Mutations in a nanobody designed against a DUF2442 domain-containing protein

Target, a DUF2442 domain-containing protein from Flavobacteriales: MMTLIWVTKAEYVSDYKINFTFNTGEEVIVNLEQYLDDGIFLKLKKKDYFRNFKLNSWTVEWENGADFSPEFLYSLKPDKELIL

Starting nanobody, numbered sequentially along the chain: QVQLVESGGGLVQPGGSLRLSCAASGSDFRLSAHGWYRQAPGKQRELVAHILNERRTDYADSVKGRFTISRDNAKNTVYLQMNSLKPEDTAVYYCNEEKLPIGSHIRYDDDERNSWGQGTQVTVSS

Here is the predicted structure of the unmutated complex.
């Protein structure tokens, strides 16, 4: 049976990149820029707003109610610029 | 329209091997999870193997060490390598593609979230 995945730590890197740590122990930097072009995510195009996220017990969320599901984040290709 | 086309099933002797393939089209393959399920007559459909990405795979206990799920993102294809087959593995095997909601504001009905192939028969018999 597949175990749940959730975010245990999230640190802003630069631009639209966040360094996520998951309950698996894995730490990966993800670039979220391409996912911000419509809907509830549009406010996140403002970098100051994007940077001001909070980590709840499950994932990152913004004040306007935007969030990213942990499985979606985990599925994304890591940003190769920051491996290690 | 998501389409999943399975192949590779057939009749094989106990101890034999088969490789199932599932070609996907009409979806964002990289932003989906994939699985193989099976259903024997009179039984509920059960998960056999699941892959979120190359770092996250999971297997039913009954197939661990014998079956391997993998996928090729360039070909939009999911594979199930089945080794050391047993009569108990006889079933129709179904490929599944599950959309990964980007965030909690996205809700998918079951029909939208999960896509299924037509199934391919695997029969393990002497």
């Amino acid at each position: 049976m597949m175990t749940l995945i959730w975010v245990t730590k999230a640190e802003y890197v630069s631009d639209y990149k966040i360094n996520f740590t998951f309950n698996t122990g894995e730490e990966v930097i993800v670039n979220l820029e391409q996912y911000l072009d419509d809907g509830i995510f549009l406010k996140l195009k403002k970098k100051d707003y994007f940077r001001n996220f909070k980590l709840n017990s499950w994932t990152v969320e913004w004040e306007n109610g935007a969030d990213f599901s942990p499985e979606f984040l985990y599925s994304l290709k890591p940003d190769k610029e920051l491996i290690l | 329209q998501v389409q999943l086309v399975e192949s590779g099933g057939g009749l094989v002797q106990p101890g034999g091997s088969l490789r199932l393939s599932c070609a996907a089209s009409g979806s964002d393959f990289r932003l989906s999870a994939h699985g193989w399920y099976r259903q024997a007559p009179g039984k509920q459909r059960e998960l056999v193997a699941h892959i979120l990405n190359e770092r996250r795979t999971d297997y039913a206990d009954s197939v661990k060490g014998r079956f391997t799920i993998s996928r090729d993102n360039a070909k939009n294809t999911v594979y199930l390598q089945m080794n050391s087959l047993k009569p108990e593995d006889t079933a129709v095997y179904y490929c599944n593609e599950e959309k990964l909601p980007i965030g909690s504001h996205i809700r998918y009905d079951d029909d939208e979230r999960n896509s299924w192939g037509q199934g391919t028969q695997v029969t393990v018999s002497s």

Nothing was measured in the laboratory; every structure and every effect on binding was a computed prediction.

(1) When R56L and I102P were introduced into the starting nanobody, predicted binding improved. In CDR2, Leu56 gave up arginine's hydrogen bond to the target's Thr3 backbone but lay against Thr3, Ile5 and Tyr74, while binder Asp58 gained hydrogen bonds to Thr3. In CDR3, Pro102 kept contact with target Phe41 and Phe72 but lost Tyr35 and Phe68. Neither mutation could be credited alone, and both entered the working design.

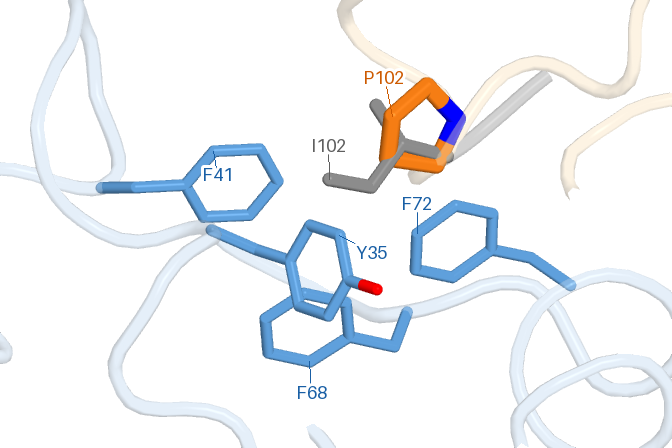
I102P beside target Tyr35, Phe41, Phe68 and Phe72, with the old side chain gray, the new one orange and target residues blue. Throughout, dashed lines are the polar contacts of just the one model drawn; the discussion ignores those that don't recur across predictions.

(2) The predicted effect of D58Y was unfavorable for binding. Tyrosine at this CDR2 position still touched target Met2 but lost aspartate's hydrogen bonds to Thr3, suggesting that a short polar group suited the target's N-terminal loop better. Asp58 was retained.

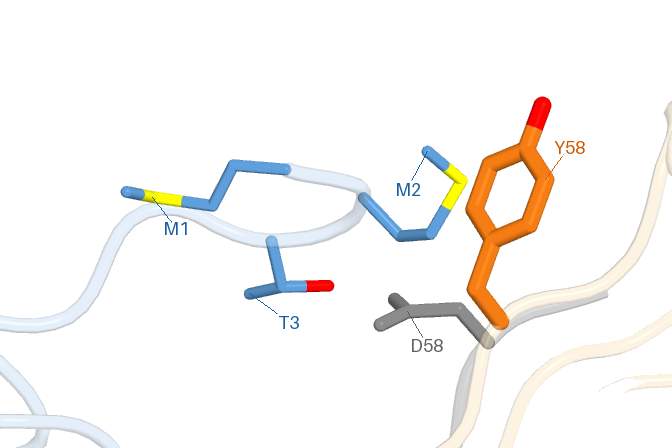
D58Y beside target Met1, Met2 and Thr3.

(3) With L100N and S104G in CDR3, predicted affinity worsened sharply, and the pair was dropped. Leu100 had only grazed the target, whereas Ser104 had hydrogen-bonded to target Asp67. Losing the serine hydroxyl or loosening the loop may have mattered, but the variant could not be placed reliably and the mutations were not tested separately.

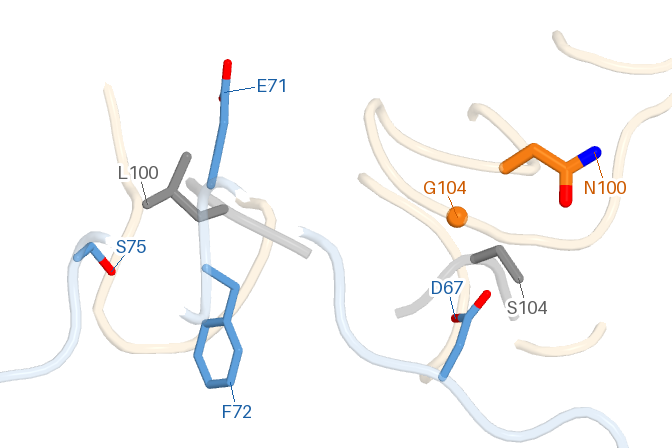
L100N and S104G with target Asp67, Glu71, Phe72 and Ser75.

(4) When P102G was introduced into the working design, predicted binding declined steeply. No dependable bound arrangement emerged. Glycine removed the ring that had rested on target Phe41 and Phe72, probably sacrificing both nonpolar contact and loop rigidity. Pro102 stayed.

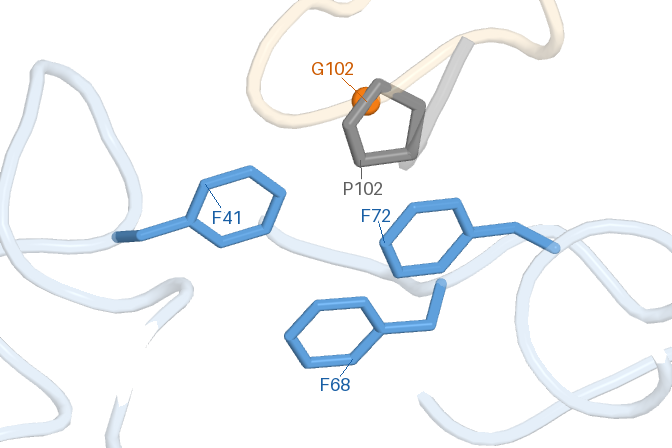
P102G laid onto the earlier design's pose, with target Phe41, Phe68 and Phe72.

(5) The computed effect of P102Y was strongly unfavorable, and it was discarded. Tyrosine added target Tyr35 and Phe68 to proline's contacts, but binder Leu31 lost target Phe72 and binder Leu56 lost target Ile5. The large ring may have been accommodated at the expense of the fit elsewhere.

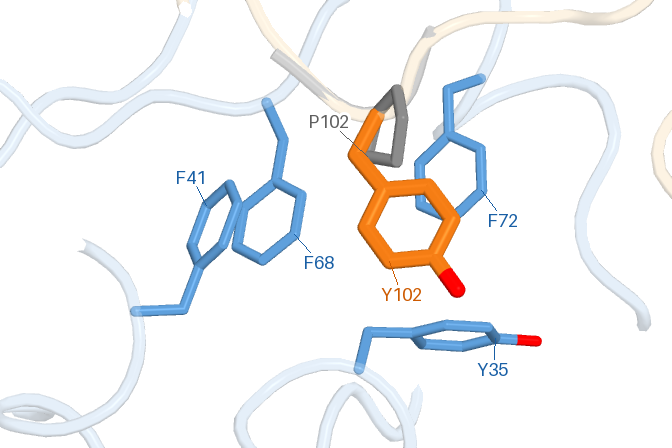
P102Y among target Tyr35, Phe41, Phe68 and Phe72.

(6) With H50W in CDR2 and H105Y in CDR3, modelled affinity worsened greatly. Trp50 lost histidine's contact with target Met2, while Tyr105 gained target Phe41 but lost a hydrogen bond to the Gly65 backbone. Binder Arg55 also left target Tyr74. Either larger ring could have disturbed the interface, and neither was kept.

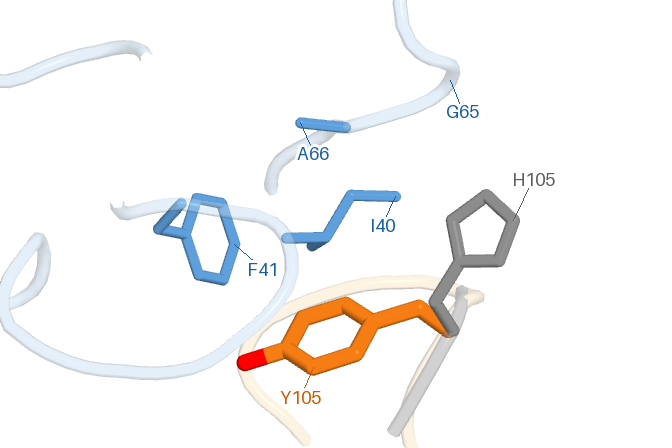
H105Y with target Ile40, Phe41, Gly65 and Ala66.

(7) When L52I was introduced in CDR2, predicted binding declined. Leucine had reached target Glu71, Tyr74 and Ser75, whereas isoleucine held only Glu71, and binder Arg55 lost its hydrogen bond to the target's Tyr74 backbone. Branching nearer the main chain apparently fitted this helix less well, and Leu52 remained.

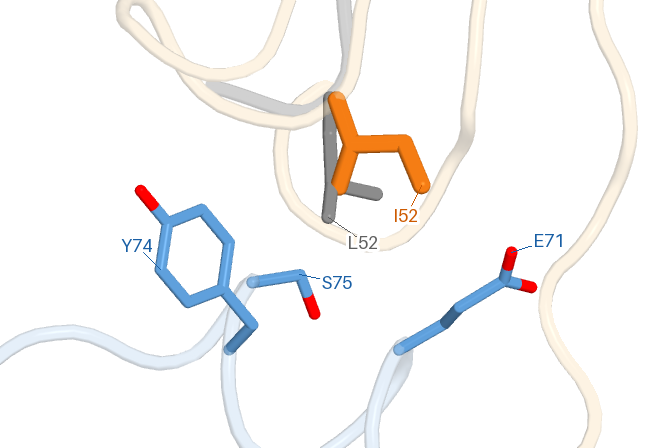
L52I beside target Glu71, Tyr74 and Ser75.

(8) G103D in CDR3 was predicted to be highly unfavorable for binding. Glycine had only brushed the target. Aspartate touched target Phe41 but placed a negative charge near target Asp67, and binder Pro102 lost its contact with Phe41. Repulsion and crowding were both plausible causes, and Gly103 was retained.

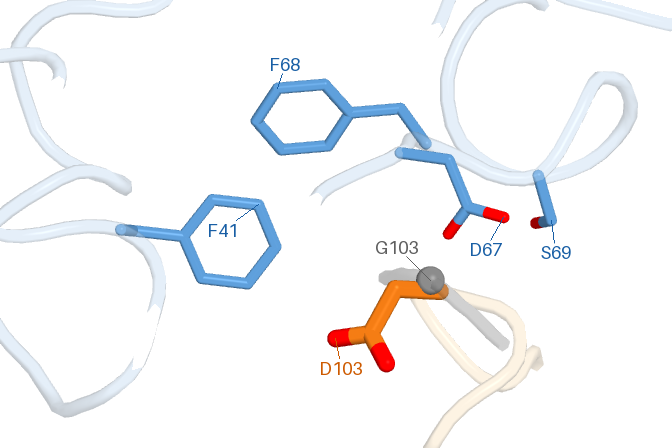
G103D with target Phe41, Asp67, Phe68 and Ser69.

(9) With N53Y in CDR2, expected affinity worsened markedly, and the mutation was set aside. Asparagine had lain against target Tyr74 and hydrogen-bonded to its backbone. A bulky ring probably could not reproduce that bond, although the variant's position on the target was too uncertain to show this.

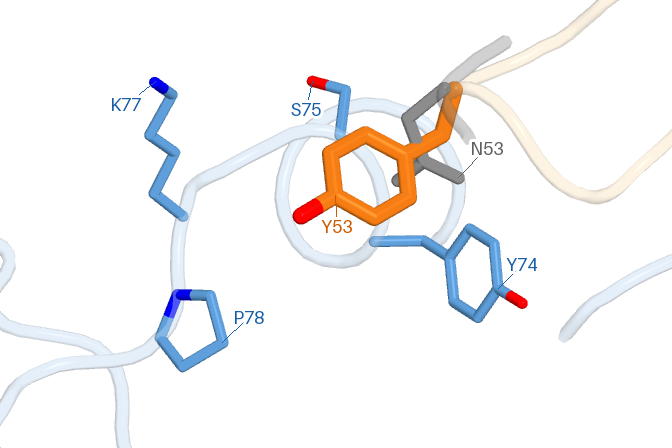
N53Y with target Tyr74, Ser75, Lys77 and Pro78.

(10) When E98R was introduced in CDR3, predicted binding improved. Glutamate had made no stable target contact, whereas arginine formed a salt bridge with target Glu71, against which binder Leu100 also settled. The charge reversal likely helped by giving this acidic helix residue a partner. Arg98 joined the working design.

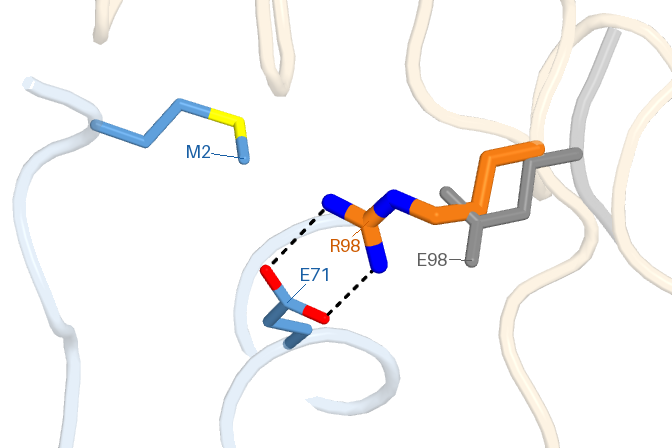
E98R with target Met2 and Glu71.

(11) The combined effect of L52K and L56M was computed to be strongly unfavorable. The two leucines had shared target Tyr74, with Leu52 also touching target Glu71 and Leu56 target Thr3. Lysine's charge or the flexibility of either new side chain may have disrupted this packing, but no trustworthy complex was obtained. Both were dropped.

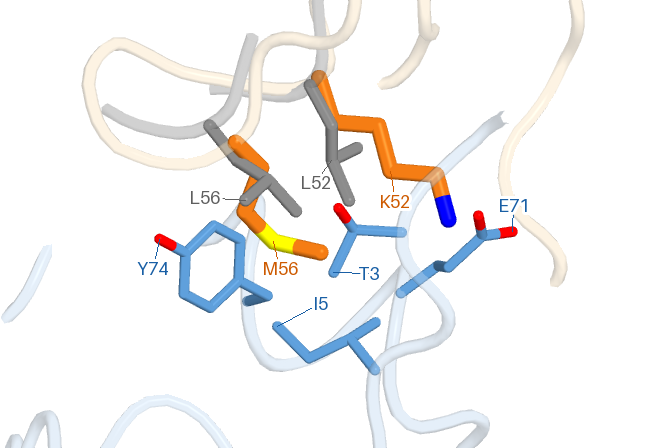
L52K and L56M laid onto the earlier design's pose, with target Thr3, Ile5, Glu71 and Tyr74.

(12) With P102I, a return to the starting residue, predicted affinity improved. Isoleucine kept proline's contacts with target Phe41 and Phe72 and the backbone hydrogen bond to Ser69, and regained Tyr35 and Phe68. It appeared to fill this aromatic pocket without tyrosine's bulk, suggesting that the first variant had improved despite its proline. Ile102 was carried forward.

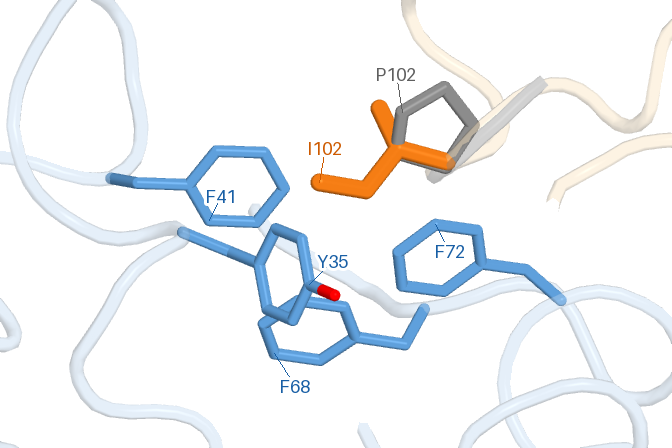
P102I among target Tyr35, Phe41, Phe68 and Phe72.

(13) When Y59R was introduced in CDR2, predicted binding held steady. Tyrosine had only skimmed target Met1 and arginine found no lasting partner, consistent with a position at the margin of the interface. The working design kept Tyr59.

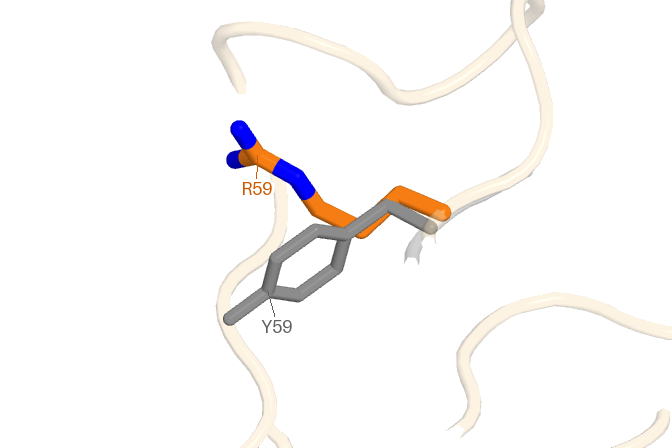
Y59R, with no target residue close enough to be drawn.

(14) The modelled effect of D58N was unfavorable for binding. Asparagine still hydrogen-bonded to target Thr3 but lost the bond to its backbone, and touched Met1 instead of Met2. Because the two side chains are similar in size, the carboxylate's ability to accept hydrogen bonds probably mattered. Asp58 stayed.

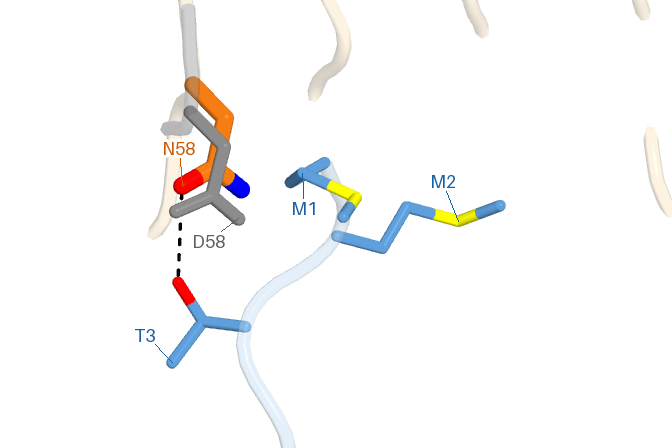
D58N beside target Met1, Met2 and Thr3.

(15) With L56I, predicted affinity was essentially maintained. Isoleucine kept target Thr3 and Tyr74 and added Ile5. Binder Arg30 and Leu31 also gained contacts, but Arg55 lost its hydrogen bond to the target's Tyr74 backbone. These changes may have offset each other, and Leu56 was retained.

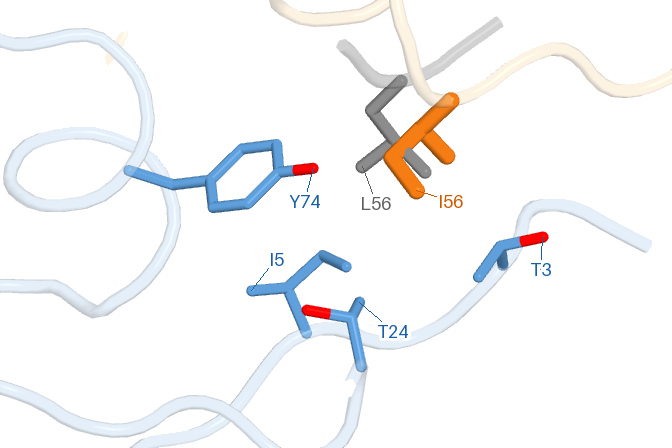
L56I with target Thr3, Ile5, Thr24 and Tyr74.

(16) When I102L was introduced, predicted binding declined. Leucine kept target Tyr35, Phe41 and Phe72 but missed Phe68, while binder His105 lost target Phe41 and binder Leu47 lost target Met1. The pocket seemed sensitive to shape as well as hydrophobicity, and Ile102 remained.

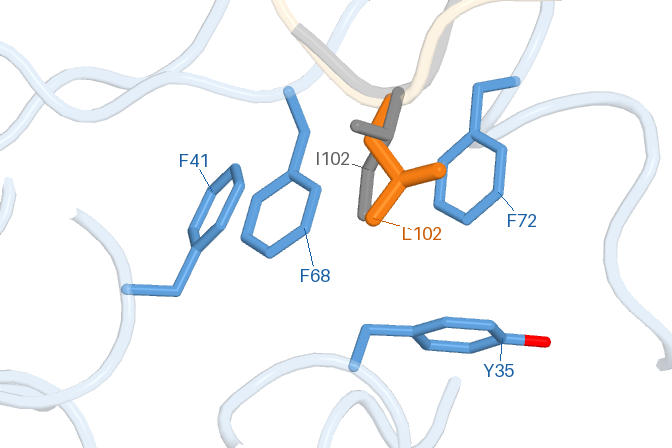
I102L among target Tyr35, Phe41, Phe68 and Phe72.

The best design was variant 12, which differed from the start by R56L and E98R. It was predicted to bind far better than the starting nanobody, and its interface was modelled with confidence.

Final sequence: QVQLVESGGGLVQPGGSLRLSCAASGSDFRLSAHGWYRQAPGKQRELVAHILNERLTDYADSVKGRFTISRDNAKNTVYLQMNSLKPEDTAVYYCNERKLPIGSHIRYDDDERNSWGQGTQVTVSS

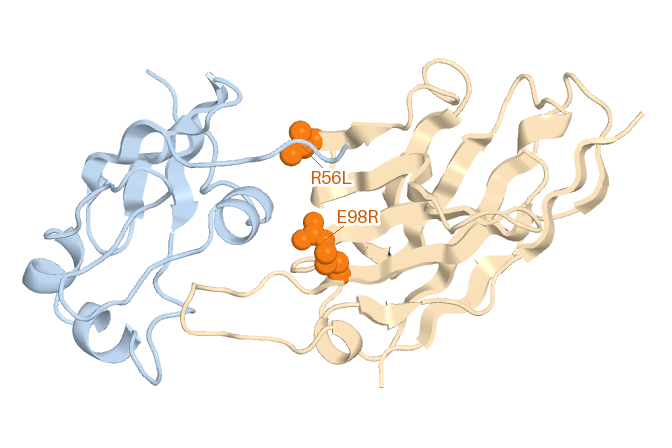
The final complex, with the target pale blue, the binder pale orange and the side chains changed by R56L and E98R as orange spheres.

In the binder's CDR3, the predictions favored isoleucine at 102 for the target pocket of Tyr35, Phe41, Phe68 and Phe72, a positive charge at 98 opposite target Glu71, and glycine over aspartate at 103. In CDR2, they favored Leu52 and the small polar Asn53 against target Tyr74, an aliphatic leucine or isoleucine at 56, and the Asp58 carboxylate bonded to target Thr3. Binder His50, Ser104 and His105 also contacted the target, but were changed only in double mutants, so their individual importance remained unresolved.

The predictions disfavored tyrosine at binder positions 53, 58 and 102, glycine at 102, and negative charge near target Asp67. Even the conservative L52I, D58N and I102L lowered predicted binding, suggesting that these positions called for a particular shape or hydrogen-bonding pattern that a similar residue did not supply.